Substitutions in a Nanobody Against a HEPN Domain-Containing Protein

The starting design is a nanobody (VHH) of 119 residues that sits against a largely helical surface of its target, a HEPN domain-containing protein from Bacillales. All structures and outcomes described here are computed predictions, and none has been tested by experiment.

Target sequence: MSTDDEIRWRQIFDNYEKAFQELKKHKDTAFDSNLQKAGYIHYFEVALEFAERVMYAYLDAKGHSADTPRKAVKELSKLGIIQNPQTWFKAQNRRKLPLYIHKNDKLFDELIIDIDGTYLPELELFWETLNQVK

Starting nanobody sequence: EVQLVESGGGLVQAGGSLRLSCAASGFTFSDFYMYWYRQAPGKQRVVVASIMTSGFTLYSNSVKGRFTISRDNAKNTVYLQMNSLKPEDTAVYYCARDKSPYTTKIGHWGQGTQVTVSS

Here is the predicted structure of the unmutated complex.
Amino acid sequence: MSTDDEIRWRQIFDNYEKAFQELKKHKDTAFDSNLQKAGYIHYFEVALEFAERVMYAYLDAKGHSADTPRKAVKELSKLGIIQNPQTWFKAQNRRKLPLYIHKNDKLFDELIIDIDGTYLPELELFWETLNQVK
Amino acid sequence: EVQLVESGGGLVQAGGSLRLSCAASGFTFSDFYMYWYRQAPGKQRVVVASIMTSGFTLYSNSVKGRFTISRDNAKNTVYLQMNSLKPEDTAVYYCARDKSPYTTKIGHWGQGTQVTVSS
């Protein structure tokens, strides 16, 4: 049972790694169109969703639980897996904006700047930390 | 009560296609990841495909490029389109849902539908 849980979080981590690397590949790109910008933001949303799935699977494997994405971040911060929980809270809140972004080019550009400068470095730290403990 | 009801299984020749459906009820369908698992004779039940709430899809290496998972949130239904079927795809196929949106442990299974691929 706990062996199955350890396998499960590592399998989900493999999927997170793929999503993170795909996002990282496009870091600091000067996008030519709103379609390209929306695509990059979508990659960020997918990476964030996989990160949250890894959080749930990791907590399950370690005998902890969370009933919200925010609580999962808090629990992993207590376990030393997440160093900058405030960054994750901000990233999670920005996910709620995509339904409004298509009407405001400034919000696309601001989110992309924050992804490149703030969220992607935190996603990378999460990837590095989990690689060390997998 | 949470219910997952698979349909669309059957006997098909190698190279053929089948489309499985899973009708879901008793929960807010759009909040959950949905999965297709399969269990070949004498083997463990293994994930074949999954679809996230965002619509993003994942596949096992053995079916990638041949199978397509999709969902219709208006009909509370998840599908598995299986193309280029091989005898090794012979299994009971199960629709599944996580126990809650905040865990990766499966909490609900359908009854399963048999897929048999003959040479």

Residues are numbered sequentially along each chain, without an antibody numbering scheme. All three of the binder's complementarity-determining regions (CDRs) meet the target. In CDR1, Y33 lies against target E49 and R53, and Y35 hydrogen-bonds to that arginine. In CDR2, T53 and S54 hydrogen-bond to target E49, while M52, F56 and L58 gather around target F50. In CDR3, D98 pairs with target R53, Y102 rests against a target loop, T103 and T104 meet target D60, and K105 forms a salt bridge with target D5.

Each variant is compared with the working design, the best sequence found up to that point, which is initially the starting design.

Following Y35→T in CDR1, predicted binding to the target is greatly reduced. The tyrosine hydrogen-bonds to target R53, whereas the variant cannot be placed reliably on the target. Threonine also carries a hydroxyl group, but its side chain is probably too short to deliver it to the arginine.

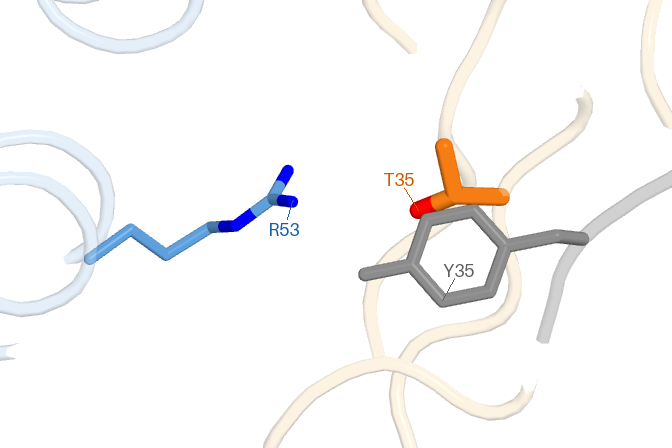
Y35→T is shown with target R53, with the old side chain in gray, the new one in orange and the target in blue. The close-ups each come from a single predicted structure, whose polar contacts are dashed; only those that persist from model to model count as bonds in the text.

Introducing Y33→E into CDR1 is expected to make binding weaker. Y33 hydrogen-bonds to target E49 and lies against both E49 and R53 of the target. No dependable bound structure emerges with glutamate. Although an acid might pair with the arginine, it would also sit near the negative charge of E49, a plausible source of repulsion.

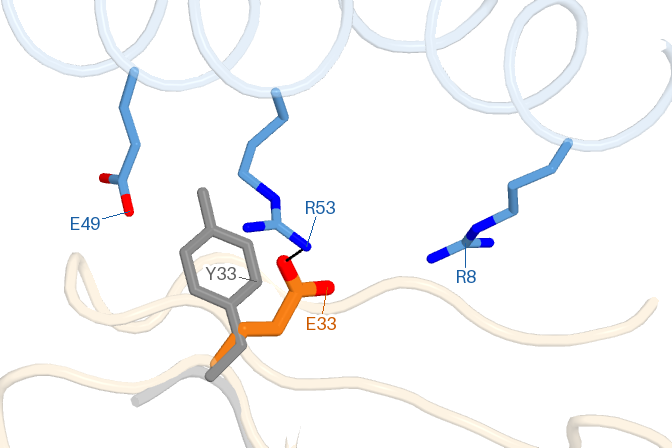
Y33→E is shown with target R8, E49 and R53.

After T103→A in CDR3, modelled binding falls sharply. The threonine makes a backbone hydrogen bond with target R53 and a hydrogen bond to target D60. Alanine has no hydroxyl to offer the aspartate, which may be why the variant has no well-defined position on the target.

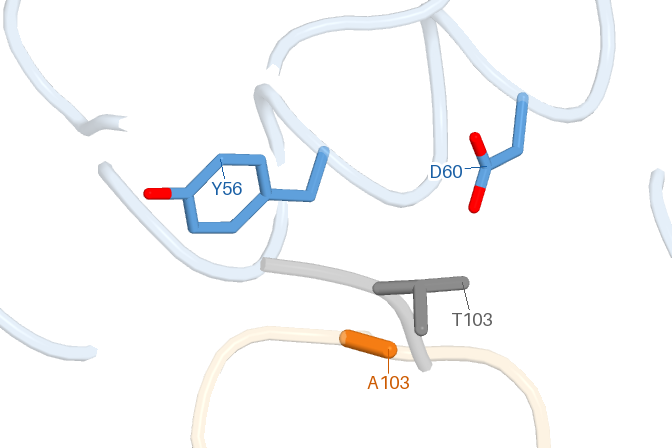
T103→A is shown with target Y56 and D60.

The D98→Y variant, set against the working design, is predicted to be a much weaker binder. D98 in CDR3 forms a salt bridge with target R53. Tyrosine removes the complementary charge and adds a large ring. Either could be responsible, and the modelled complex is too uncertain to distinguish them.

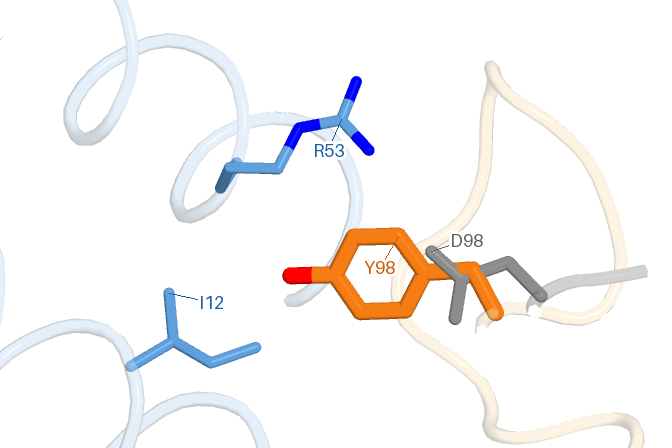
D98→Y is shown with target I12 and R53.

In predicted binding, the T103→Y variant is severely impaired. The threonine's bonds to target R53 and D60 give way to an arrangement that cannot be assigned reliably. Unlike alanine, tyrosine retains a hydroxyl, but at the far end of a ring. This suggests that the group must lie close to the backbone to serve D60.

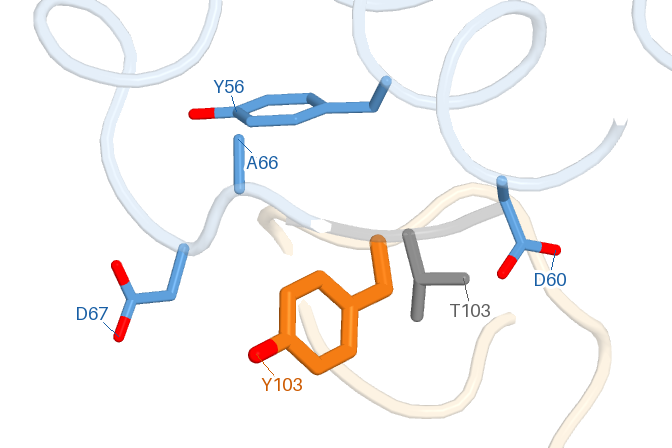
T103→Y is shown with target Y56, D60, A66 and D67.

Against the target, the T53→R variant is predicted to perform better than the working design. This CDR2 threonine hydrogen-bonds to target E49, and the arginine engages the same residue through a backbone hydrogen bond. A positive charge may suit the surroundings of E49, but no salt bridge appears, and the arginine comes close to the like charge of target R95. The contacts therefore do not clearly explain the gain. T53→R is carried forward, so both binder and target now have an R53.

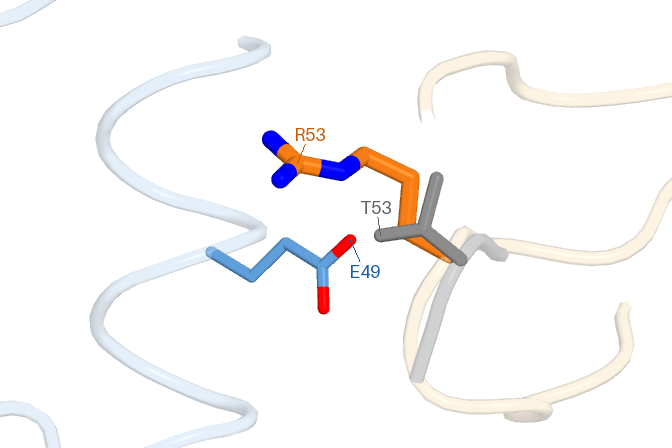
The binder's T53→R is shown with target E49.

Following P101→W in CDR3, computed binding is much reduced. The proline only grazes target Y56, yet with tryptophan the binder finds no convincing placement. Proline restricts the backbone, so its value may lie in shaping the loop that presents binder residues 102 to 105.

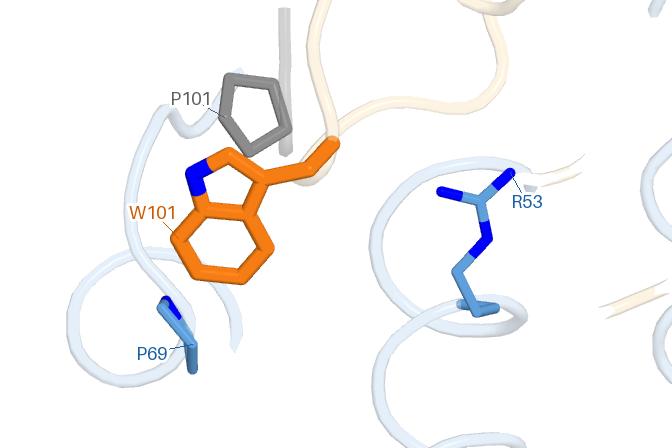
P101→W is shown with target R53 and P69.

Adding D98→I to the binder is expected to make binding far weaker. Isoleucine cannot replace the salt bridge to target R53, and the variant's contacts are unresolved. An aromatic and an aliphatic replacement have now both fared badly, which points to loss of the carboxylate as their shared cost.

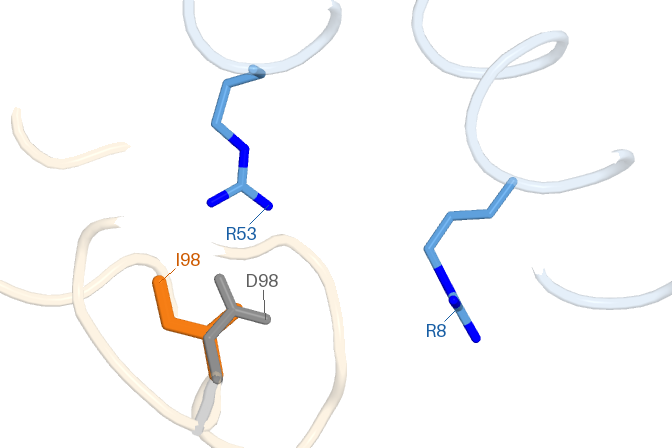
D98→I is shown with target R8 and R53.

After T104→H in CDR3, predicted binding drops steeply. In the working design, T104 nestles among target R8, I12, R53 and A57, with backbone hydrogen bonds to target R8 and D60. The variant yields no trustworthy complex, possibly because an imidazole ring is too large for this enclosed site.

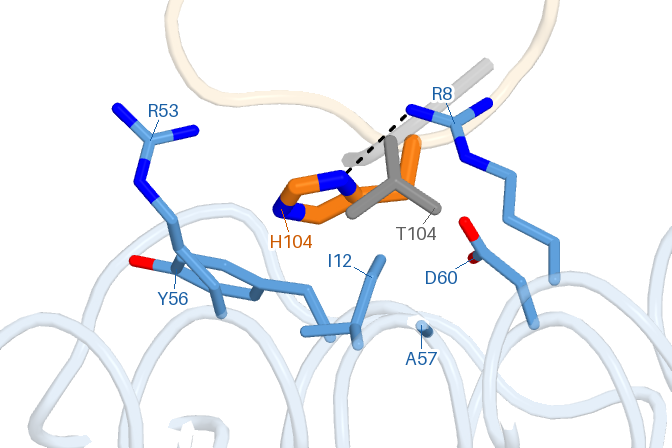
T104→H is shown with target R8, I12, R53, Y56, A57 and D60.

The P101→Y variant, compared with the working design, is modelled as a far weaker binder. As with tryptophan, its position on the target is uncertain. Losing the proline's slight contact with target Y56 seems too little to account for this. A role in loop shape fits both results, although both replacements are bulky and size could also matter.

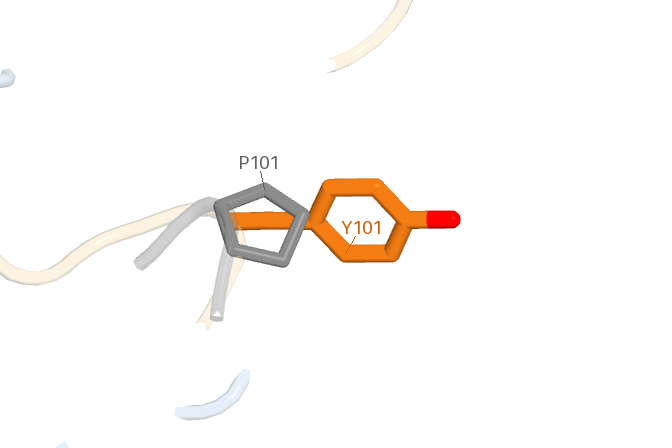
P101→Y is shown with the variant laid onto the earlier design's pose, with no target residue near enough to be drawn.

In computed binding, the Y102→F variant is essentially unchanged. Phenylalanine lies against target Y56 and the target loop residues D67, T68 and P69, just as tyrosine does. The hydroxyl thus appears dispensable at this CDR3 position, with the ring providing the packing. The working design keeps Y102.

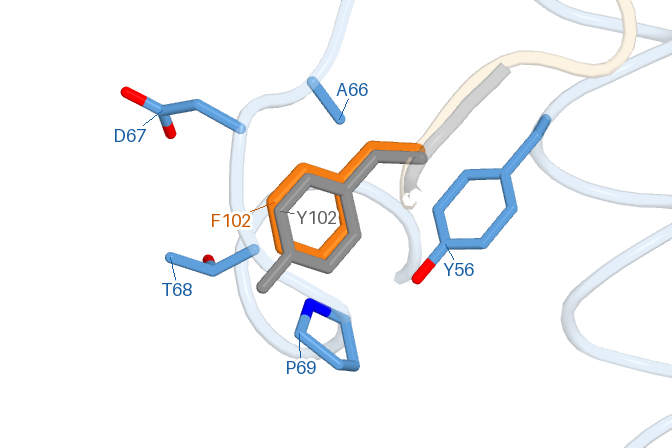
Y102→F is shown with target Y56 and A66 through P69.

Against the target, the Y102→L variant is predicted to perform far worse than the working design. The packing against target Y56 and the loop is no longer established, as the binder has no reliable placement. Leucine is hydrophobic, but shorter and branched. Set beside phenylalanine, it suggests that this surface needs a broad, flat ring.

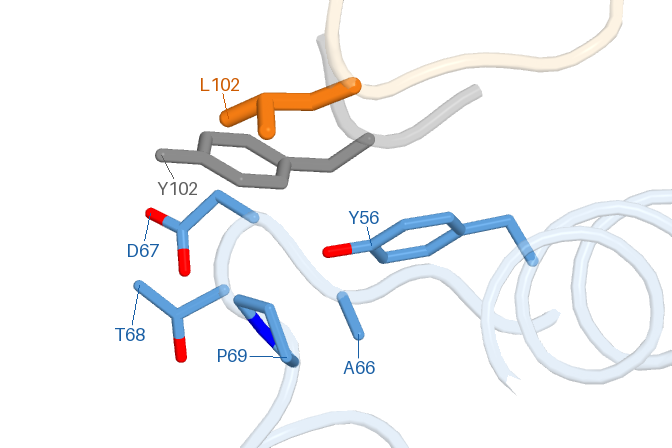
Y102→L is shown with target Y56 and A66 through P69.

Following S54→P in CDR2, modelled binding is reduced. Serine hydrogen-bonds to target E49, whereas proline makes no consistent contact with the target. Nearby, binder M52 loses its packing against target E49 and F50, and binder R53 is no longer close to target R95. Proline has neither a hydroxyl nor a backbone NH to donate, and it probably also distorts the loop, outweighing any relief of charge repulsion.

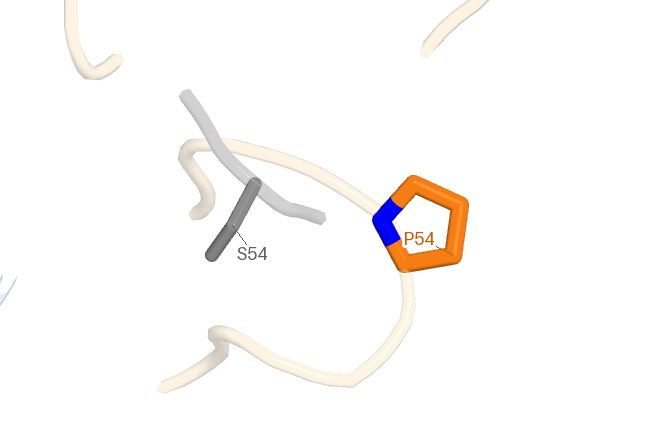
S54→P is shown with the old binder laid onto the new pose, with no target residue near enough to be drawn.

Adding Y33→Q to the binder is expected to make binding much tighter. In the working design, which now carries T53→R, Y33 only rests against target R53. Glutamine preserves that packing and adds a hydrogen bond to the arginine. Its neutral amide can accept this bond without bringing a negative charge near target E49, which may explain the contrast with glutamate, although that variant was made before T53→R.

Elsewhere, binder R53 is no longer near target R95, and binder T104 stops packing against target R53, so the new hydrogen bond may not account for the whole gain. Y33→Q joins T53→R in the working design.

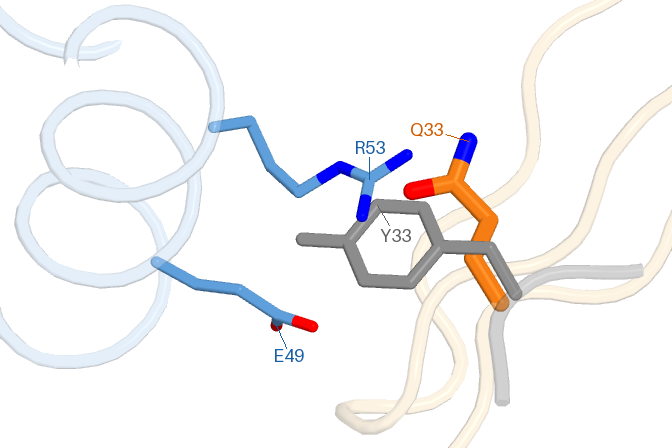
Y33→Q is shown with target E49 and R53.

After T103→S, predicted binding is about the same. Serine retains both the backbone hydrogen bond with target R53 and the hydrogen bond to target D60. Taken with alanine and tyrosine, it implies that a hydroxyl on a short side chain matters here, while threonine's methyl group adds little. The working design keeps T103.

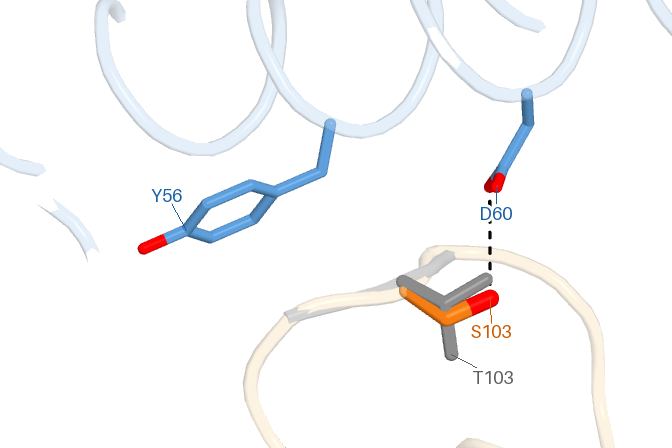
T103→S is shown with target Y56 and D60.

The Y102→R variant, set against the working design, is predicted to be a much weaker binder. Arginine might seem a suitable partner for target D67, but no credible bound arrangement emerges. The loss of the aromatic ring that lies against target Y56 and the loop is a likely cause, consistent with both the leucine and phenylalanine variants.

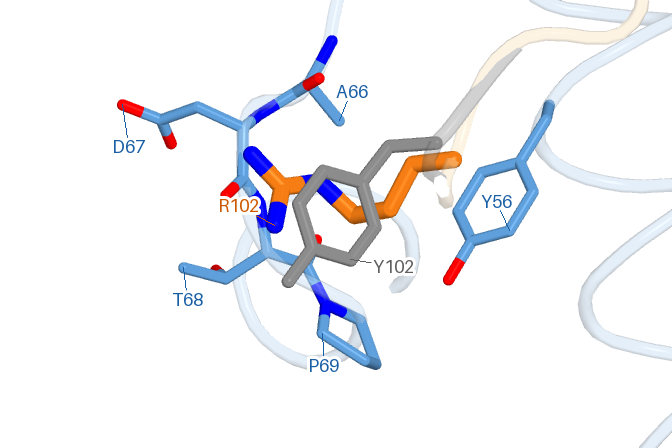
Y102→R is shown with target Y56 and A66 through P69, with the variant laid onto the earlier design's pose.

In modelled binding, the T104→D variant is strongly impaired. Aspartate keeps the threonine's packing against target I12 and A57 and the backbone hydrogen bond to target D60. It even adds packing against target R8 and salt bridges to target R8 and R53, so the contacts alone do not explain the loss. One possibility is that stripping water from a carboxylate beside nonpolar residues costs more than the salt bridges return. The histidine and aspartate results together suggest a site suited to a small, uncharged side chain.

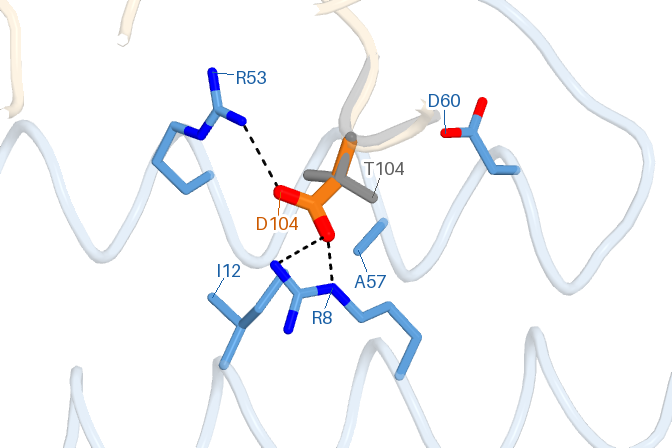
T104→D is shown with target R8, I12, R53, A57 and D60.

The best design overall carries Y33→Q and T53→R. It is predicted to bind far better than the starting design, and its interface is modelled with confidence.

Final nanobody sequence: EVQLVESGGGLVQAGGSLRLSCAASGFTFSDFQMYWYRQAPGKQRVVVASIMRSGFTLYSNSVKGRFTISRDNAKNTVYLQMNSLKPEDTAVYYCARDKSPYTTKIGHWGQGTQVTVSS

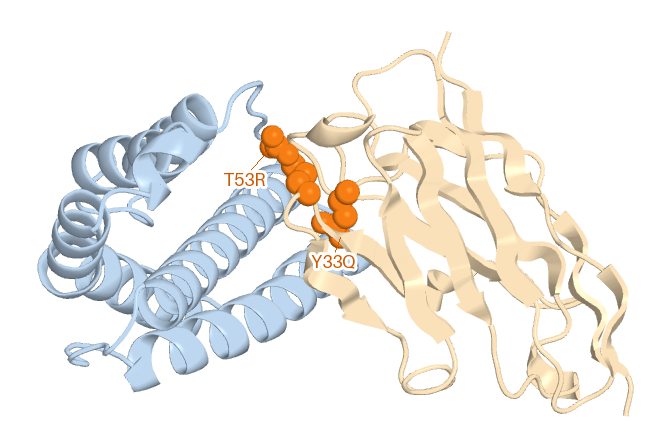
The whole final complex is shown with the target in pale blue, the binder in pale orange and the side chains from Y33→Q and T53→R as orange spheres.

The predictions favor a binder that surrounds target R53 with polar partners: a neutral amide at position 33, the long reach of tyrosine at 35 and a carboxylate at 98. Beside target E49, they favor arginine over threonine at binder position 53, for reasons that remain unclear, and a hydrogen-bonding serine at 54. Binder M52, F56 and L58 cover the hydrophobic patch around target F50, and binder K105 pairs with target D5, although no substitution tests these positions.

Along CDR3, the predictions favor proline at 101, an aromatic ring at 102, threonine or serine at 103 for target D60, and the compact, neutral threonine at 104. They disfavor an acid at 33 or 104, a short side chain at 35, proline at 54, loss of the charge at 98, the ring at 102 or the hydroxyl at 103, and bulky aromatic groups at 101, 103 or 104.